Student: The target is ribosomal RNA large subunit methyltransferase H from Caldimicrobium: MIYILAPGPLKYPFVKEGLDYYLKGLTKWIKVEAFFPKVKGSFSTREERLKAEEETLLKNLPEKTFLIILDERREGFTTKEFSEFLERLLSREKSITFLIGGPEGISENLKRKAHKSLKISDFTLNHELALLVLSEALYRAISLLKGHPYHRE

The starting minibinder is: GRSREEAEEEAERRASEFLAFLREQMGFSPSAVAYLRRRYRERRAALAAAGEEEPFLDTVFRVLAEFLRGSGEESFAERAAAFLRRERRRQ

Predicted starting complex, target first:
């Protein structure tokens, strides 16, 4: 099963629409859930926001999950590489979590807890746009595993 | 019901709204938006020529992902030039 976890609430209607489109499409092939817990408070510094987001994300992180974070400094991957990676993980792990940070990124503590870091974009993105790009990447990779023509360009 | 022409016009209108969202809310430069619009139209034309249908959401998100991940034909340098002009002005 795949979890997608990021600080919420989501702000942009087009992002919500795109996420719904791809996540619903994924459910015919795999169990997928997305959770966007609200991060309460008012923050005067980057560090305060990161700490509050860390606490909220850790509280909602599934136990014994394979944790994947996004990091634009890593090497990219082809759809085939991502499909093969997911296939291997899904055969071994009961739970895989993709974690996307908020506007200030991901705390160092969460980075240390991650089992894998992946790049989904050549550019630093708004975190909601990153969610959208991730959902499309997952759909494309799984469509390849299932022989569905979506992955064809 | 609607004709195929009316459905495609609606798809184009919705795609334009998404591109405006990218420019106005996500900080994409006019050059990045122009590239995405061109790629969107190219794919819609190819789908029509093949007699295939696709929701506008599918097309716009494919084109966006292609641009951001570099899976299309444009080089990183070309995409960065369009995208980074906007980033240096935002903050």
């Amino acid at each position: 099963m795949i979890y997608i976890l990021a600080p919420g609430p989501l702000k942009y209607p087009f992002v919500k629409e795109g996420l719904d489109y791809y996540l619903k499409g994924l459910t015919k092939w795999i169990k997928v859930e997305a959770f966007f817990p609200k991060v309460k408070g008012s923050f005067s510094t980057r560090e305060e926001r990161l700490k509050a987001e860390e606490e909220t994300l850790l509280k909602n992180l599934p136990e014994k999950t394979f944790l994947i974070i996004l990091d634009e400094r890593r090497e990219g991957f082809t759809t085939k590489e991502f499909s093969e990676f997911l296939e291997r993980l899904l055969s071994r792990e009961k739970s895989i979590t993709f974690l996307i940070g908020g506007p200030e990124g991901i705390s160092e503590n969460l980075k240390r807890k991650a089992h894998k870091s992946l790049k989904i974009s050549d550019f630093t993105l708004n975190h909601e746009l990153a969610l959208l790009v991730l959902s499309e990447a997952l759909y494309r990779a799984i469509s390849l595993l299932k022989g569905h023509p979506y992955h064809r360009e | 019901g609607r004709s195929r022409e009316e459905a495609e016009e609606e798809a184009e209108r919705r795609a334009s709204e998404f591109l405006a969202f990218l420019r106005e809310q996500m900080g994409f430069s006019p050059s990045a938006v122009a590239y995405l619009r061109r790629r969107y139209r190219e794919r819609r034309a190819a789908l029509a020529a093949a007699g295939e249908e696709e929701p506008f959401l599918d097309t716009v998100f494919r084109v966006l992902a292609e641009f951001l991940r570099g899976s299309g034909e444009e080089s990183f340098a070309e995409r960065a030039a369009a995208f980074l002009r906007r980033e240096r002005r935002r903050q």

Where do they meet?

Tutor: Binder helix 1 lies against target Y12, F14 and E17. Helix 3 crosses target Y21, Y22, L132 and E136, and helix 4 meets the target loop at D122 and F123. Every structure and verdict here comes from computation, with no assay behind it. Each design is compared with the best so far, which we call the template.

Student: How do E17D, M26E and D58Q affect the predicted favourability of binding?

Tutor: It drops sharply. No reliable pose emerges, so only the old contacts are known: binder E17 on target F14, M26 on target Y12, N126 and L129, and D58 hydrogen bonding to target Y21. A charge in the methionine's largely nonpolar surroundings may be costly, but the changes can't be separated.

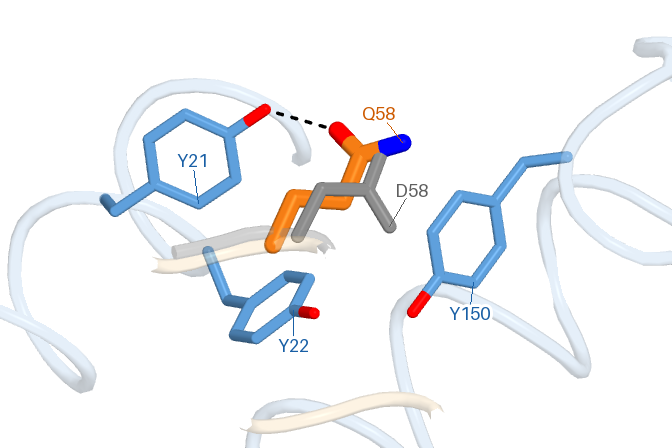
D58Q near target Y21, Y22 and Y150, with the old side chain gray, the new one orange and target residues blue. These views use one predicted model apiece and draw its polar contacts as dashes; some don't hold up in repeat predictions, and the text doesn't count them.

Student: Are Q25E and E66D predicted to be enhancing, neutral or detrimental?

Tutor: Enhancing. Binder position 25 rests on target Y12 either way. In helix 3, E66 lies near target E153, a like charge, whereas the shorter D66 forms a salt bridge with target R140. Trading repulsion for attraction is the likelier explanation. Binder R69 also gains target A137, and this becomes the template.

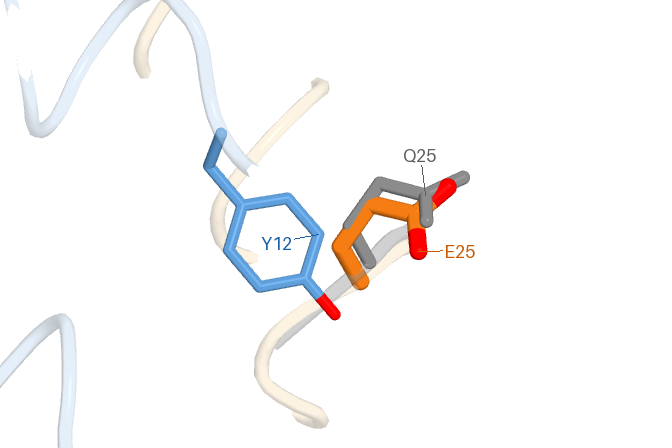
Q25E beside target Y12.

Student: Does the A7R, D58A, F61L variant lose affinity?

Tutor: No, it is predicted to gain. Binder position 7 has no lasting contact before or after. A58 still touches target Y21 but gives up the hydrogen bond and target Y150. L61 keeps target Y22 and L132, while target G18 passes to binder L57. Smaller side chains may let helix 3 settle differently, though the contacts don't clearly explain the gain. All three changes carry forward.

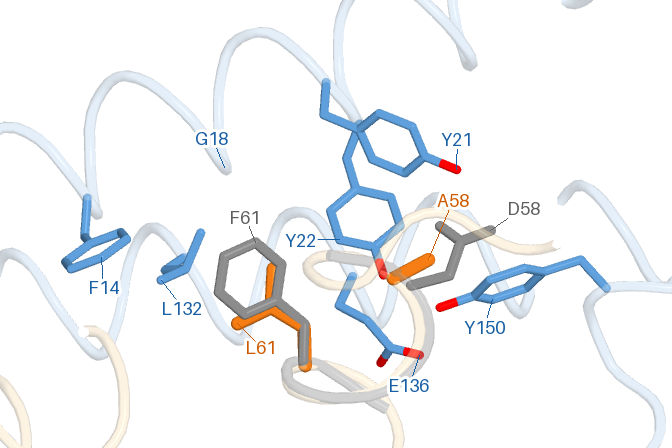
F61L and D58A with target G18, Y21, Y22, L132 and Y150.

Student: Should I expect E42A and F76Q to leave binding intact?

Tutor: Yes, about intact in the prediction. Binder position 42, in helix 2, stays out of contact. F76 in helix 4 leans on target D122, which Q76 only grazes, so that packing seems dispensable. The template stays.

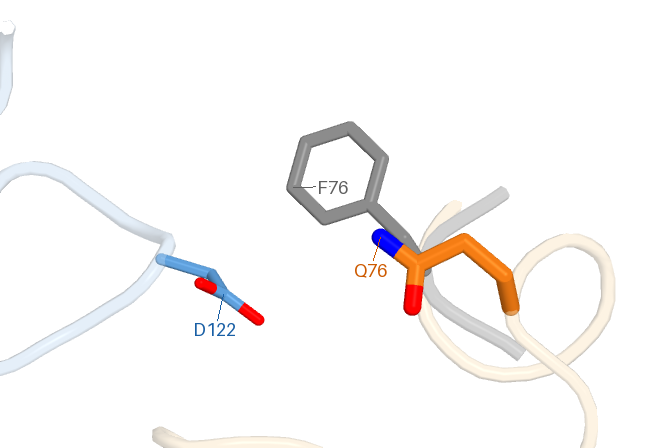
F76Q beside target D122.

Student: Is binding better after E25H, A58E and L61M, or not?

Tutor: Better, as modelled. Binder H25 keeps target Y12. E58 restores the hydrogen bond to target Y21 and the packing on target Y150. M61 holds target Y22 and L132 and adds V133 and E136, perhaps because a long, flexible side chain follows this surface well. Binder L57 also regains target Y21. The changes share the credit, and this is the new template.

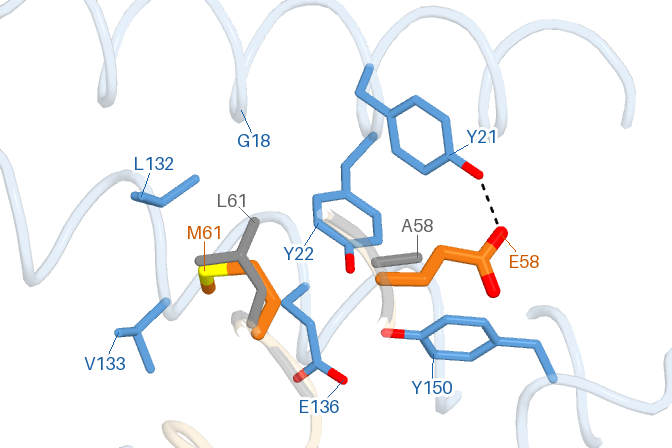
L61M and A58E with target Y21, Y22, L132, V133, E136 and Y150.

Student: Does the R14W, L57V, R89I variant bind more tightly than the template?

Tutor: No, predicted binding is far weaker. Binder W14 packs against target F14 and E17 but cannot make the arginine's salt bridge to that glutamate. Binder L57 spans target E17, G18 and Y21, while the shorter valine reaches only Y21. Position 89 touches nothing steadily in either form. The lost bridge and the lost reach could both matter.

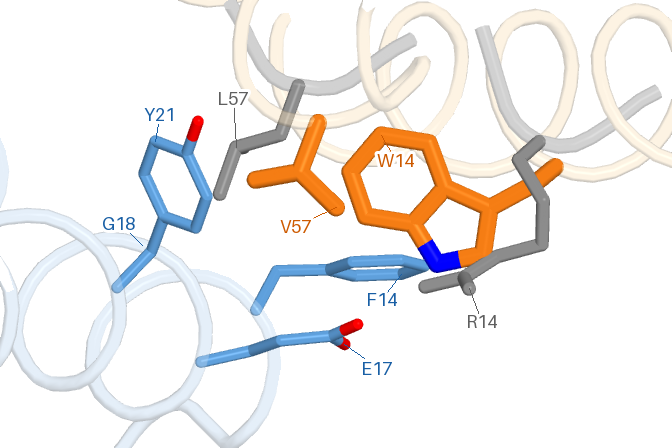
L57V and R14W with target F14, E17, G18 and Y21.

Student: What do E17L and L68S do to the computed favourability of binding?

Tutor: It goes down. Binder position 17 packs on target F14 either way. At the end of helix 3, S68 keeps the backbone hydrogen bond to target D122 and the contact with target S121, but loses the leucine's hold on target L125 and V133. A small polar side chain probably leaves that hydrophobic patch underfilled, despite new contacts from binder L64 and A65.

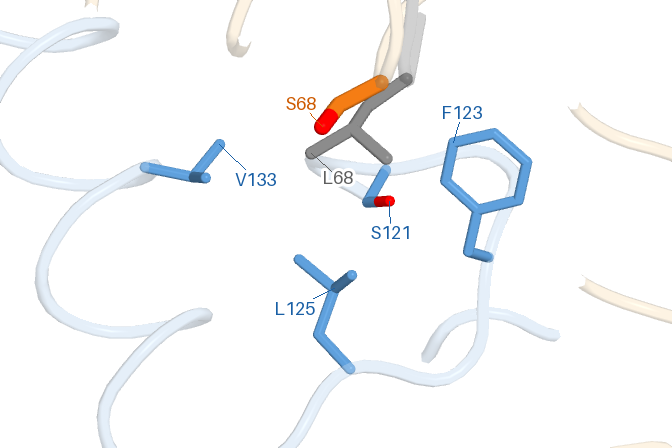
L68S with target S121, F123, L125 and V133.

Student: How would you classify the effect of E58R, L68F and R85I on affinity?

Tutor: Detrimental, by prediction. Binder R58 keeps the glutamate's contacts and adds a salt bridge to target E153, and I85 newly brushes target F123. F68 keeps target L125 but trades S121 and V133 for F123 and L129. Binder F18, L22 and P55 each lose a contact, so the bulky ring may disturb the wider fit. The extra bridge doesn't rescue the combination.

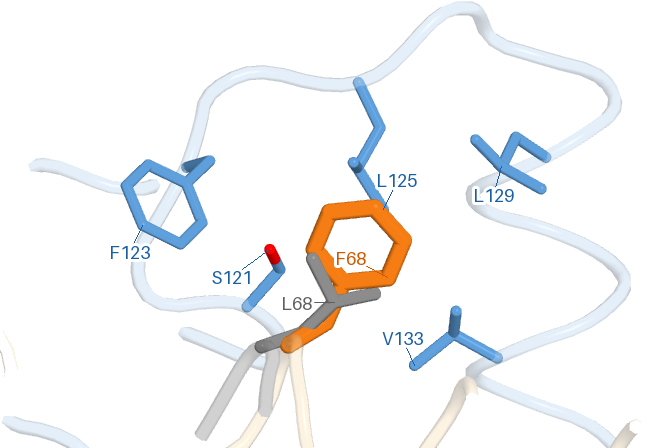
L68F with target S121, F123, L125, L129 and V133.

Student: Is affinity lost with E17D, H25E and L57A?

Tutor: Yes, a large loss is predicted. Binder D17 and E25 still meet target F14 and Y12, respectively. A57, however, gives up target E17, G18 and Y21 and merely skims Y22. Binder L68 and R69 lose packing too. As with valine, shortening position 57 is a suspect, though it again has company.

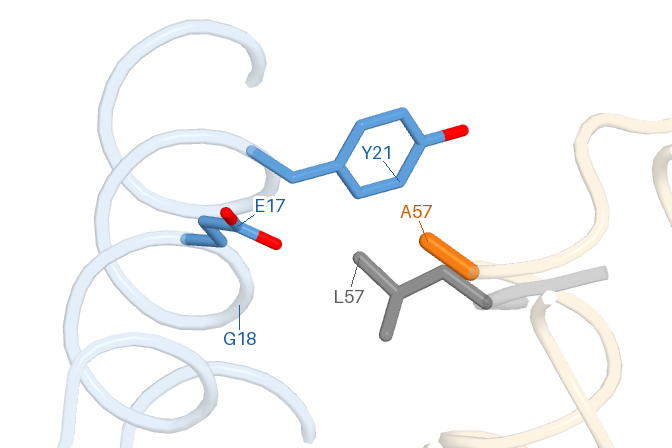
L57A with target E17, G18 and Y21.

Student: Should M61H, R69V and R89K leave binding intact, or change it?

Tutor: Expect a change for the worse. Binder H61 keeps target Y22 and L132 and adds G18, but loses V133 and E136. V69 only grazes target I120 and V133, and the arginine's salt bridge to target E136 is gone. Position 89 remains out of contact. A polar ring on a mostly hydrophobic patch, or the missing bridge, could explain it.

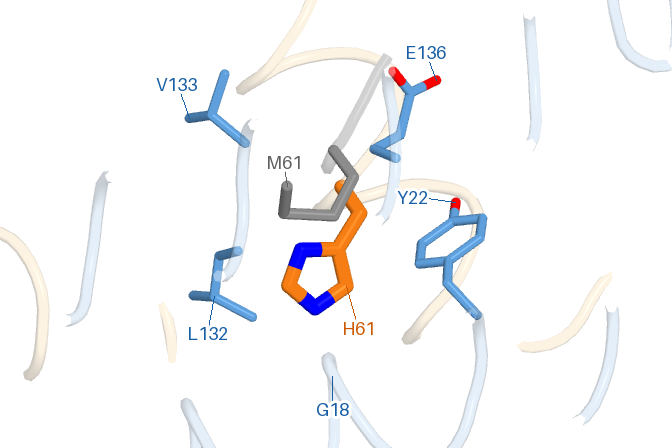
M61H with target G18, Y22, L132, V133 and E136.

Student: Do F21Y, A65L and F83E make binding better?

Tutor: No, it is predicted to be much worse, and the pose moves. Binder Y21 keeps target F14 but loses Y12, and E83 abandons the phenylalanine's contact with target F123. Binder A65 hardly reaches target E136 and R140, whereas L65 presses on L132, V133 and E136. That added bulk may wedge the binder out of place, but the shift makes blame hard to assign.

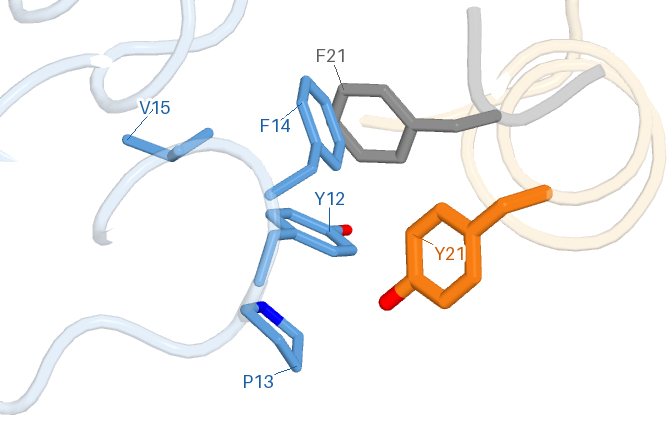
F21Y with target Y12, P13, F14 and V15.

Student: With L57P and M61F, is binding tighter than the template's?

Tutor: No, it is computed to be weaker. Of the leucine's three partners, binder P57 retains only target Y21, and proline may also strain helix 3. F61 touches target G18, Y22 and L132 but, like histidine, misses V133 and E136. Both rings seem to cover this patch less well than methionine, although neither appears alone.

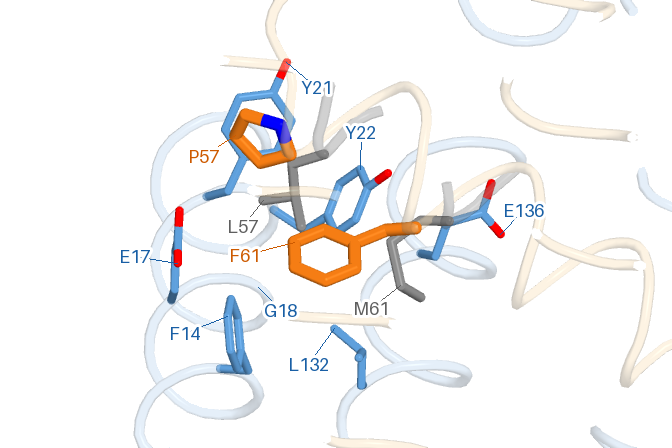
M61F and L57P with target E17, G18, Y21, Y22, L132 and E136.

Student: How is the favourability of binding affected by R69Y, R79N and R88Y?

Tutor: It is about the same in the prediction, though the pose shifts. Binder Y69 replaces the salt bridge to target E136 with hydrogen bonds to E136 and R140, and packs on target V133 and A137. N79 loses the arginine's bridge to target D122 and contact with F123. Position 88 stays out of contact. Gains may offset losses here, and the template stays.

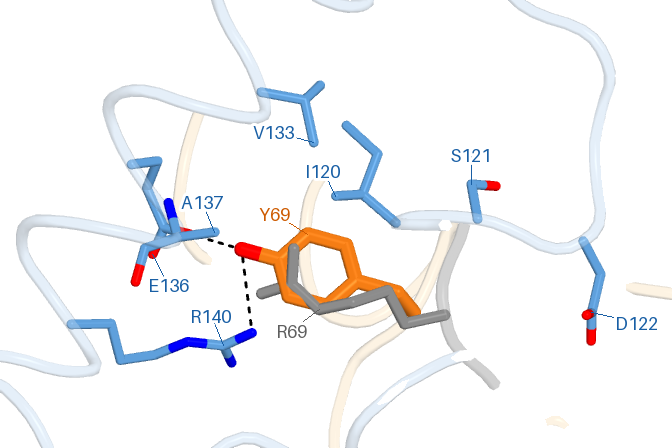
R69Y with target I120, V133, E136, A137 and R140.

Student: Enhancing, neutral or detrimental for H25Q and R89M?

Tutor: Neutral, as computed. Binder Q25 rests on target Y12 just as histidine does, and neither side chain at 89 engages the target. Both positions look tolerant.

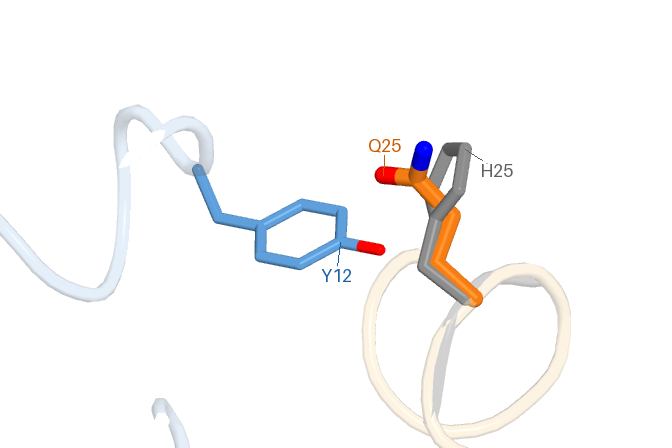
H25Q beside target Y12.

Student: Does the E17K, E58K, L68K variant lose affinity?

Tutor: Yes, heavily in the prediction, with no trustworthy pose. The changes replace binder E17 on target F14, E58 on target Y21 and Y150, and L68 on target L125 and V133. Burying a charge in that last patch is plausibly costly, but there are no new contacts to confirm it.

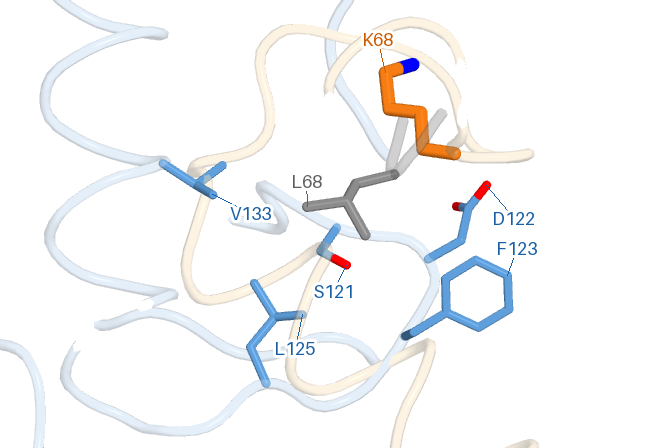
L68K laid onto the template's pose, with target S121, D122, F123, L125 and V133.

Student: Should I expect H25Q and F83Y to change binding?

Tutor: No, predicted binding stays about level. Binder Q25 again holds target Y12. Y83 keeps the phenylalanine's packing on target F123 and adds a hydrogen bond to the backbone of target T124. That bond may simply replace one to water. The template stays.

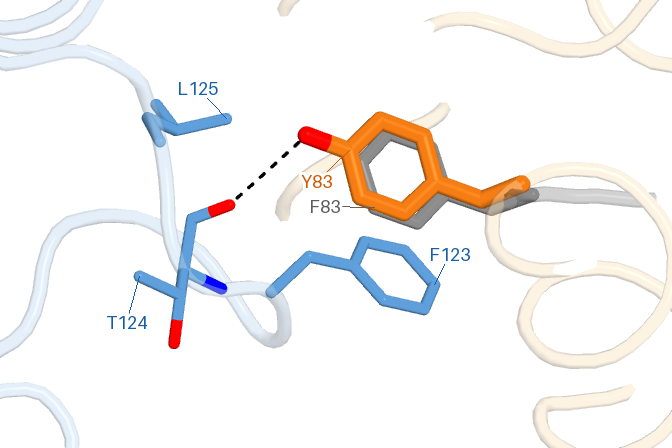
F83Y with target F123, T124 and L125.

Student: Is binding better after F18M, L57A and G70A, or not?

Tutor: It is predicted to be far worse, and the binder finds no dependable pose. In the template, binder F18 packs on target F14 and L132, L57 covers target E17, G18 and Y21, and the loop residue G70 skims target D122. Trimming two hydrophobic anchors may be too much, or the loop may need glycine's flexibility.

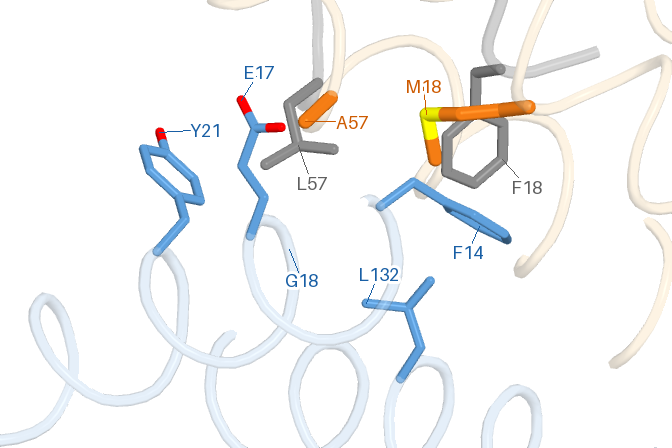
L57A and F18M with target F14, E17, G18, Y21 and L132.

Student: Which design is best overall?

Tutor: The template formed by E25H, A58E and L61M: GRSREEREEEAERRASEFLAFLREHMGFSPSAVAYLRRRYRERRAALAAAGEEEPFLETVMRVLADFLRGSGEESFAERAAAFLRRERRRQ

Relative to the start, it carries A7R, Q25H, D58E, F61M and E66D. Its predicted binding is far better, and its interface is modelled with confidence.

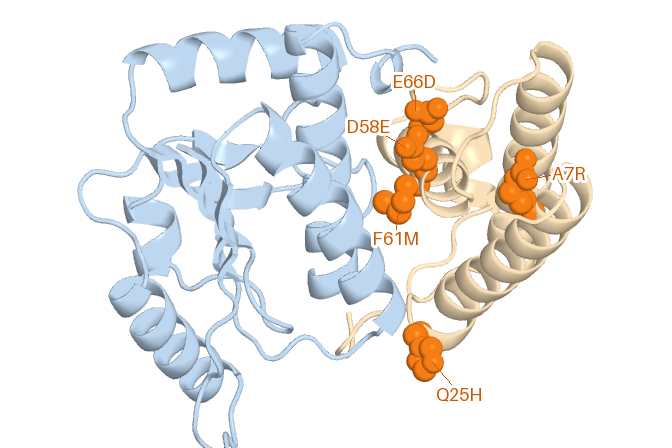
The whole final complex, with the target pale blue, the binder pale orange and side chains that differ from the start as orange spheres.

Student: So what does this target want from a binder?

Tutor: The predictions favor a hydrophobic core along helix 3: leucine at binder 57 across target E17, G18 and Y21, methionine at 61 over target Y22, L132 and V133, and leucine at 68 on target L125 and V133. Binder F18, F21 and M26 cover the patch around target Y12, F14 and L129. At the rim, the favored design pairs binder R14 with target E17, D66 with target R140, and E58 with target Y21.

Binder 25 accepts glutamine or histidine, 76 tolerates glutamine, 83 takes phenylalanine or tyrosine, and 69 can be arginine or tyrosine. The predictions argue against shortening 57, rings at 61, bulk at 65, and small, charged or aromatic residues at 68. Every design altering binder E17 also falls behind, for reasons the contacts leave unclear. Since the changes come in groups, each single-position preference remains an inference.